# Editing a minibinder against Peptidase P60

The target is bacterial Peptidase P60: MKVLPGYGPGRSPSPGRDRAMASAESVRSALYDQLDAWRGVRYRPGGLSTSGVDCSGFVYLTFRRRFGIDLPRTTRRQAGSGRYVSRRHLQPGDLVFFKTGIFTRHVGIYIESGRFLHVSTKRGVMVSNLEDSYWRKRYWKAVRIPR

The starting design is a 94-residue minibinder: RTLFERFLAITDPAEKKRQERRADRAGDRLQRVIEAGDDEAALFRRHPDRVRRSYRLVLAMYRYMQARGLLNDDAREFMRSVLGLAERQGIPDQ

Backbone model:
Amino acid sequence: MKVLPGYGPGRSPSPGRDRAMASAESVRSALYDQLDAWRGVRYRPGGLSTSGVDCSGFVYLTFRRRFGIDLPRTTRRQAGSGRYVSRRHLQPGDLVFFKTGIFTRHVGIYIESGRFLHVSTKRGVMVSNLEDSYWRKRYWKAVRIPR
Amino acid sequence: RTLFERFLAITDPAEKKRQERRADRAGDRLQRVIEAGDDEAALFRRHPDRVRRSYRLVLAMYRYMQARGLLNDDAREFMRSVLGLAERQGIPDQ
């Protein structure tokens, strides 16, 4: 994020322009807006639209549309695209990962208070909680995407 | 008497689950080597037998899953990355 155009003619002056990732409050707000826009959209392997979306596709679209950040498309590449974050230091916008099957990983976006935004294979786009036994048992790691 | 054939022969559900978890952990070890990028070869050279054993276990479990119709796109993408590691480092299937 160090290479920005200047503020003069043809410049992008907006020191606070990328505000969606500048504060915890703005990130939480953007994620709840994303939930409202996508609630209940069904899980579809490989999907990348409101006709159906998979977990990493939803994360990809969310970061692109809400934060202007291009993430890799797949869950495993997303898991390798940021710095490790311990569970105790999760912040809004951190990616949380789970082991849901053999060689199979799931991803969501942390909001607050154990809540994370993701696409459930059963229930579509929704918020779940890291303290629920299903997700707690399957927790793998979290990463913070460089901004 | 390949690892693949041994997986097929397991009848005890608990033993099958243990071998699935063992293979999944081996996959995590390979992923860490792959994620090293430019340092991949150095990580392989530090523990070549462990990486070779992990590769054989992952490959066998993948073939088992394929035979049973258990693959999904995530597992296929993962296996492509593992095969790439094996090709780059000259790791044989056996």

The site on the target includes a loop bearing Ile102 and Phe103, flanked by Lys99, Thr104 and Arg105, and a second patch formed by Thr74, Arg76 and Arg77. The binder faces it mainly with helices 2, 4 and 5.

All structures and binding changes here are computed, and none is measured in the lab. Each trial edits the parent sequence, meaning the best design up to that point, and is compared with it.

## Trial 1: Ala23 to Pro, Asp28 to Ile, Gln31 to Asn

In binder helix 2, Ala23 rests against target Phe103, Asp28 forms salt bridges with target Lys99 and Arg105, and Gln31 grazes target Arg76. Are these edits predicted to enhance affinity, reduce it or be neutral?

Prediction: Strongly affinity-reducing. No reliable complex emerges. Proline may disrupt the helix and isoleucine cannot form salt bridges, but the effects cannot be separated.

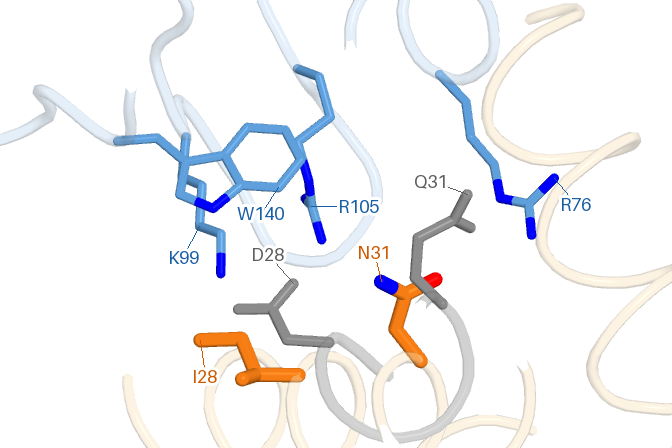
Asp28 to Ile and Gln31 to Asn near target Arg76, Lys99, Arg105 and Trp140, with old side chains gray, new ones orange and target residues blue. Dashes in these pictures mark polar contacts in a single prediction; the text counts only contacts that most of the models share.

## Trial 2: Gln94 to Asp

Gln94, in the binder's tail, has no lasting contact with the target. Would aspartate be a step backward?

Prediction: No, more like standing still. Asp94 also stays clear of the target, which probably explains the indifference. Gln94 is kept.

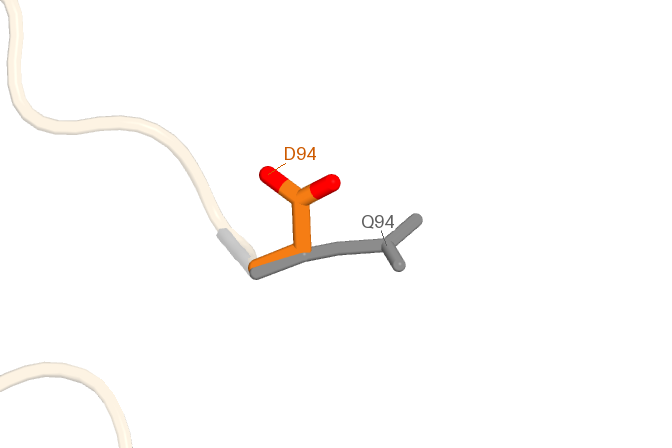
Gln94 to Asp, with no target residue close enough to draw.

## Trial 3: Asp24 to Ile, Gln31 to Tyr, Val58 to Met

Binder Asp24, in helix 2, hydrogen-bonds to the backbone of target Phe103 and forms a salt bridge with target Arg105. Binder Gln31 skims target Arg76, while Val58, in helix 4, leans on target Phe103. Where does this variant stand against the parent sequence?

Prediction: Far behind. Its placement is uncertain. Isoleucine cannot make Asp24's polar bonds, though the other, bulkier replacements may also contribute.

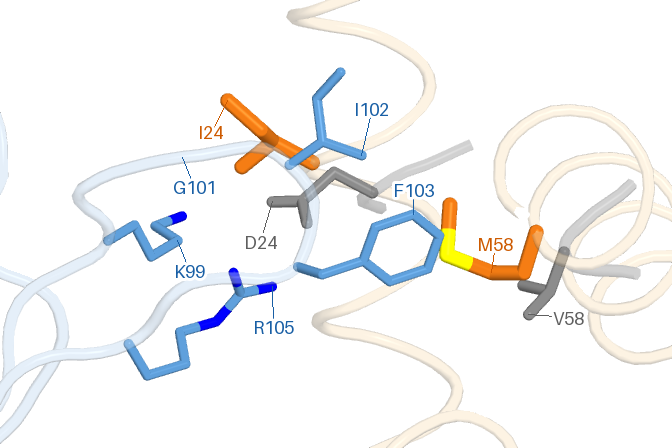
Asp24 to Ile and Val58 to Met near target Lys99, Ile102, Phe103 and Arg105.

## Trial 4: Tyr62 to Phe

Tyr62, in binder helix 4, only brushes target Phe103. Does predicted binding drop without its hydroxyl?

Prediction: No, it holds steady. Phe62 keeps the light contact, and binder Asp24 gains a salt bridge with target Lys99. The hydroxyl seems dispensable, but the edit is not adopted.

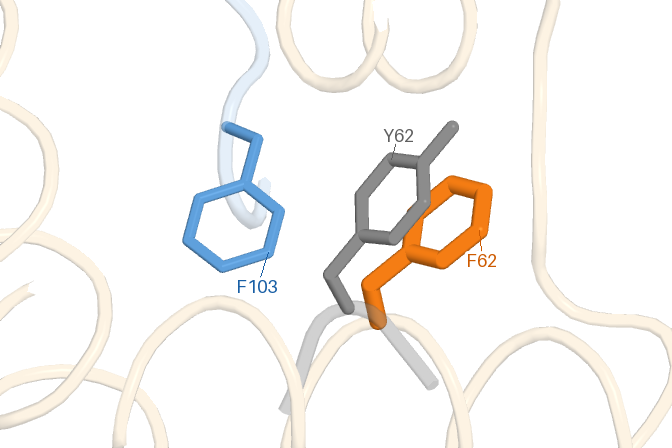
Tyr62 to Phe beside target Phe103.

## Trial 5: Asp73 to Asn

Asp73, in binder helix 5, lightly touches target Pro45 and Gly46. Is asparagine expected to raise affinity, lower it or be neutral?

Prediction: Neutral. Asn73 grazes only target Pro45. The charge probably matters little because it has no salt-bridge partner on the target. Asp73 stays.

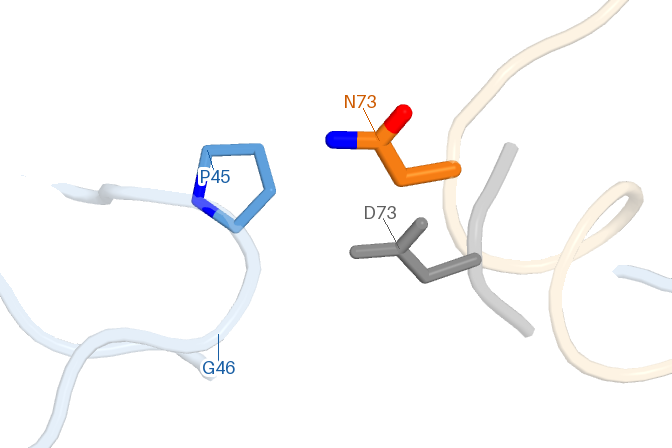
Asp73 to Asn beside target Pro45 and Gly46.

## Trial 6: Asp24 to His, Asp73 to Met, Phe78 to Glu

Binder Asp24 bonds to target Phe103 and Arg105, and Asp73 skims target Pro45 and Gly46. Phe78, in binder helix 5, lies against target Arg76 and Phe103. Would these edits set the binder back?

Prediction: Yes, binding worsens sharply. The variant has no dependable docking position. Losing Asp24's charge and putting a charge against the target's aromatic ring are both plausible causes.

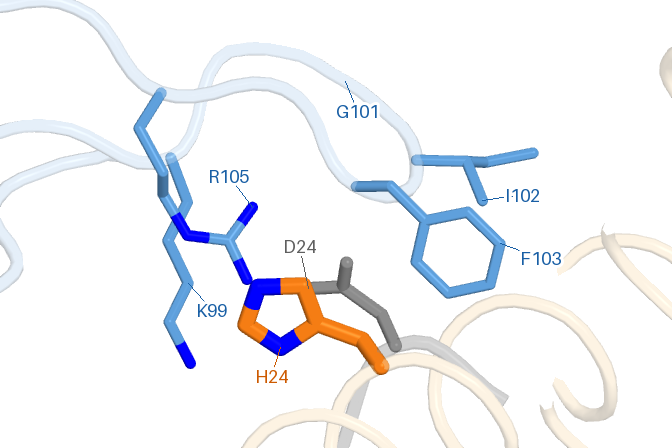
Asp24 to His, overlaid on the parent pose, near target Lys99, Phe103 and Arg105.

## Trial 7: Val58 to Ile, Asp74 to Leu, Glu77 to Asp

Binder Val58 contacts target Phe103. In binder helix 5, Asp74 hydrogen-bonds to the backbone of target Arg105, while Glu77 rests on target Thr74 and forms a salt bridge with target Arg77. How does the variant compare with the parent sequence?

Prediction: Well behind, by a large margin. No trustworthy pose is found. Leucine's side chain cannot hydrogen-bond and aspartate has less reach than glutamate, but no edit can be singled out.

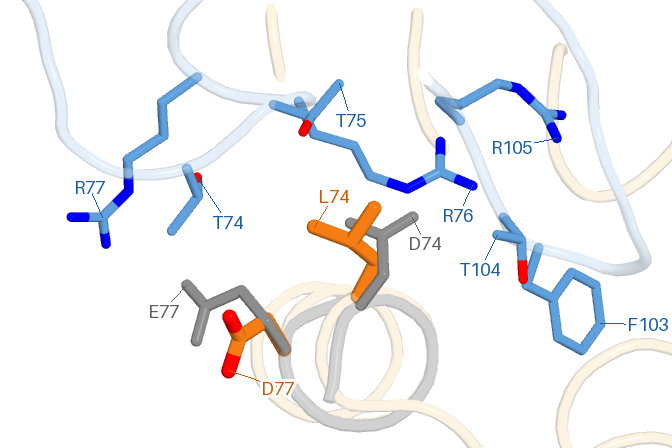
Asp74 to Leu and Glu77 to Asp, overlaid on the parent pose, near target Thr74, Arg76, Arg77 and Arg105.

## Trial 8: Asp28 to Glu

Binder Asp28 pairs with target Lys99 and Arg105. Does a longer acid lower predicted binding?

Prediction: Yes, it drops. Glu28 retains both salt bridges, so the contacts do not explain the loss. The extra methylene may cost flexibility on binding or fit less comfortably.

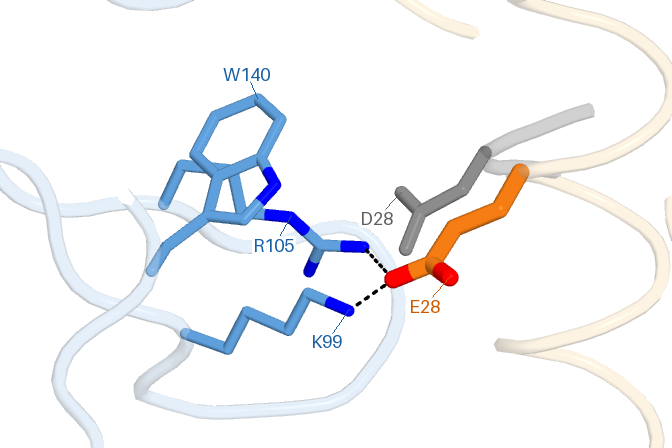
Asp28 to Glu near target Lys99, Arg105 and Trp140.

## Trial 9: Glu35 to Leu

Glu35, in binder helix 2, makes glancing contact with target Arg76 and Gly80. Is leucine predicted to enhance affinity, reduce it or be neutral?

Prediction: Affinity-enhancing. Leu35 grazes the same residues, leaving the gain unexplained by contacts. Leucine favors helices and may suit the nonpolar stems of nearby target arginines. This variant becomes the parent sequence.

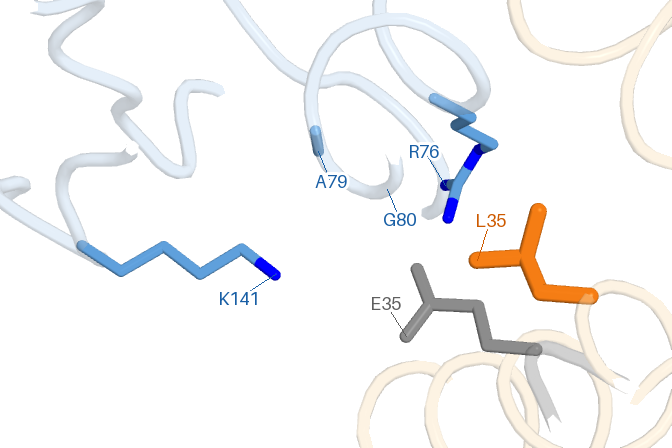
Glu35 to Leu near target Arg76, Ala79, Gly80 and Lys141.

## Trial 10: Asp28 to Glu, Leu35 to Ile, Glu77 to Arg

Binder Asp28 pairs with target Lys99 and Arg105, Leu35 brushes target Arg76 and Gly80, and Glu77 sits against target Thr74. Would this combination be a step backward?

Prediction: Yes, binding worsens greatly. The complex cannot be modelled with confidence. Glu28 is already unfavorable alone, and the new arginine may be repelled by the target's arginines.

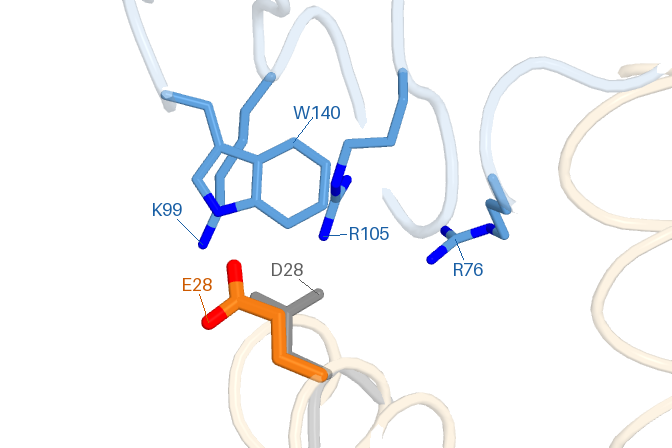
Asp28 to Glu, overlaid on the parent pose, near target Arg76, Lys99, Arg105 and Trp140.

## Trial 11: Asp24 to Asn

Binder Asp24 holds the backbone of target Phe103 by a hydrogen bond and target Arg105 by a salt bridge. Where does its uncharged look-alike stand against the parent sequence?

Prediction: Far behind. Asn24 hydrogen-bonds to target Arg105 and the backbones of target Gly101 and Phe103, and binder Met61 gains contact with target Ile102. The salt bridge is gone, however, suggesting that hydrogen bonds cannot substitute for the negative charge.

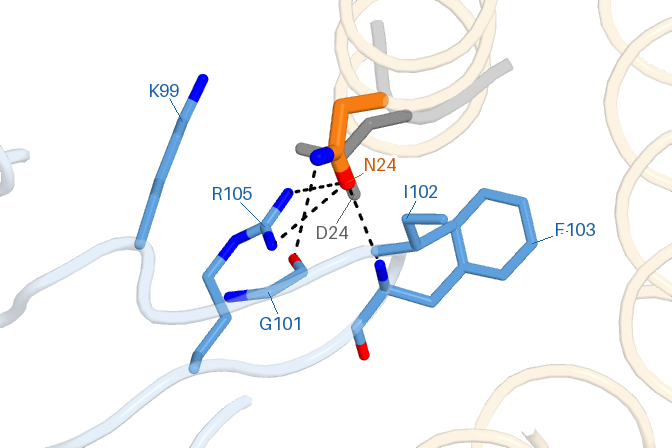
Asp24 to Asn near target Lys99, Gly101, Phe103 and Arg105.

## Trial 12: Asp24 to Ile, Asp74 to Tyr, Glu77 to Met

Binder Asp24 bonds to target Phe103 and Arg105, Asp74 to the backbone of target Arg105, and Glu77 touches target Thr74. Does predicted binding fall?

Prediction: Yes, it drops steeply. No convincing pose results. Removing these acids probably weakens attraction to the positively charged site, although their individual shares are unknown.

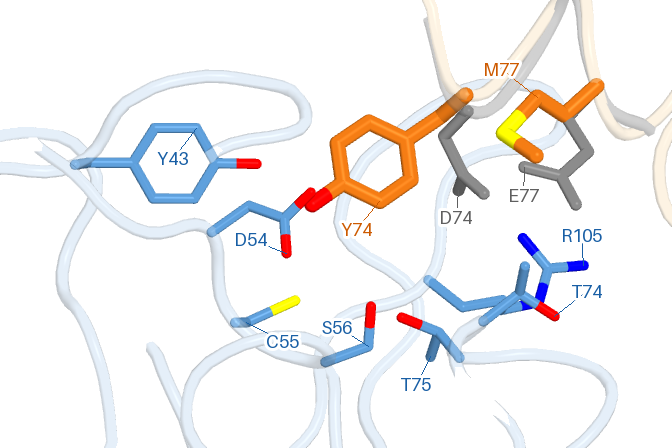
Asp74 to Tyr and Glu77 to Met, overlaid on the parent pose, near target Tyr43, Cys55, Thr74 and Arg105.

## Trial 13: Met61 to Val

Met61, in binder helix 4, presses against target Phe103. Is valine expected to strengthen binding, weaken it or be neutral?

Prediction: Neutral. Val61 still reaches the ring, and binder Asp24 picks up contact with target Ile102. A smaller nonpolar side chain apparently suffices. Met61 is retained.

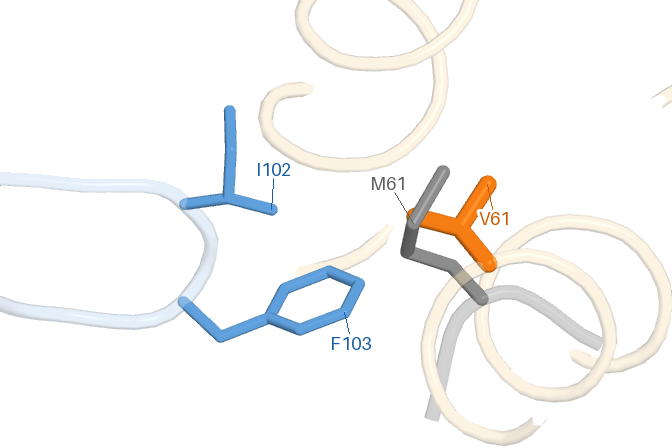
Met61 to Val beside target Ile102 and Phe103.

## Trial 14: Glu20 to Val, Asp24 to Tyr, Asp74 to Trp

Glu20, in binder helix 2, lies against target Ile102. Binder Asp24 bonds to target Phe103 and Arg105, and Asp74 to the backbone of target Arg105. Would these edits lose ground?

Prediction: Yes, binding worsens substantially. The binder's position is unresolved. Losing Asp24's charge could be enough, and the large rings may also crowd the interface.

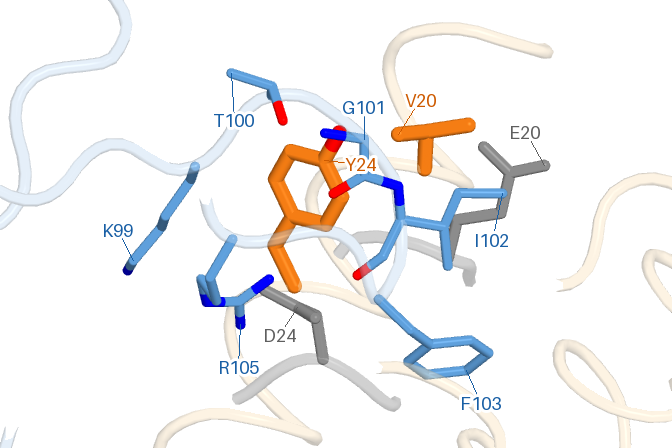
Asp24 to Tyr and Glu20 to Val near target Lys99, Ile102, Phe103 and Arg105.

## Trial 15: Gln31 to Met, Ala75 to Ser, Phe78 to Leu

Binder Gln31 now rests against target Arg76. In binder helix 5, Ala75 grazes target Phe103, and Phe78 contacts target Arg76 and Phe103. Where does this variant stand relative to the parent sequence?

Prediction: Ahead. Met31 and Leu78 preserve their predecessors' contacts, Ser75 settles against target Phe103, and binder Asp73 loses contact with target Pro45. The fit around the target's ring and arginine stem may improve, but no single edit can take the credit. All three enter the parent sequence.

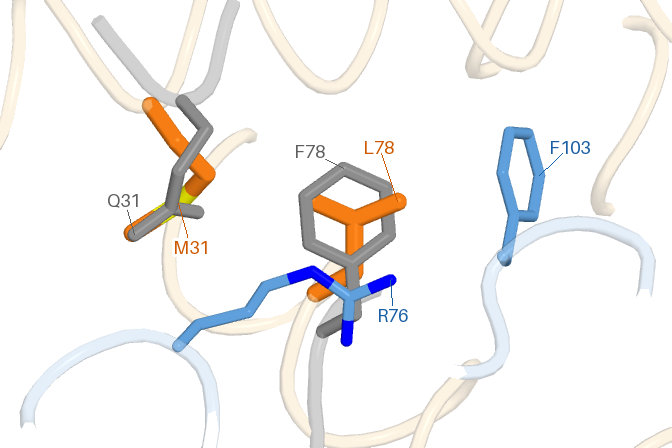
Phe78 to Leu and Gln31 to Met beside target Arg76 and Phe103.

## Trial 16: Ile34 to Gly

Ile34, in binder helix 2, just reaches target Arg77. Does glycine lower predicted binding?

Prediction: Yes, it drops. Gly34 has no lasting target contact. The lost contact is slight, so glycine's tendency to destabilize helices may matter too. Ile34 stays.

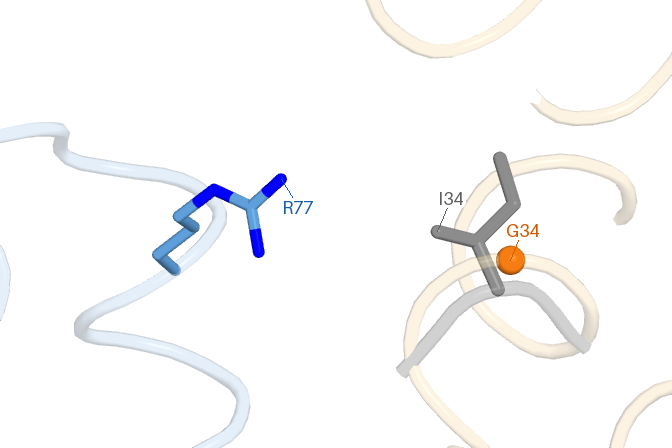
Ile34 to Gly beside target Arg77.

## The final design

The best design overall comes from trial 15 and carries Gln31 to Met, Glu35 to Leu, Ala75 to Ser and Phe78 to Leu. It is predicted to bind far better than the starting design, with a confidently modelled interface.

Final sequence: RTLFERFLAITDPAEKKRQERRADRAGDRLMRVILAGDDEAALFRRHPDRVRRSYRLVLAMYRYMQARGLLNDDSRELMRSVLGLAERQGIPDQ

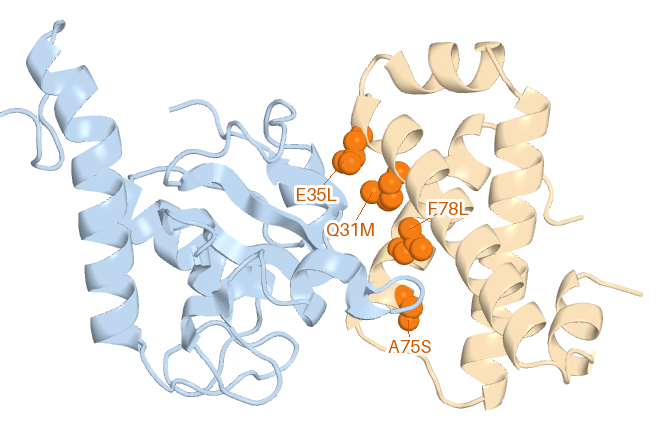
The final complex, with the target pale blue, the binder pale orange and side chains that differ from the start as orange spheres.

## What this target wants

The predictions favor short acids facing target Lys99 and Arg105. Binder Asp24 and Asp28 form salt bridges with both in the final model, and even asparagine at 24 or glutamate at 28 lowers predicted binding.

They also favor a mostly nonpolar cradle for target Phe103, built from binder Ala23, Val58, Met61, Met65, Ser75 and Leu78, with valine tolerated at 61. Binder Glu20 and Met65 cover target Ile102. Along target Arg76 and Arg77, the favored design uses nonpolar Met31, Leu78 and Leu35, though only Leu35 shows its benefit in isolation.

Binder Asn72 and Asp74 hydrogen-bond to target Thr104 and the backbone of target Arg105, respectively, and binder Glu77 rests on target Thr74. Keeping them is prudent, although Asn72 is untested and the other two change only alongside other edits.

The predictions argue against neutralizing binder Asp24, lengthening Asp28 or putting glycine at 34. With less certainty, they also discourage proline at 23, bulky nonpolar residues at 74, positive charge at 77 and an acid at 78.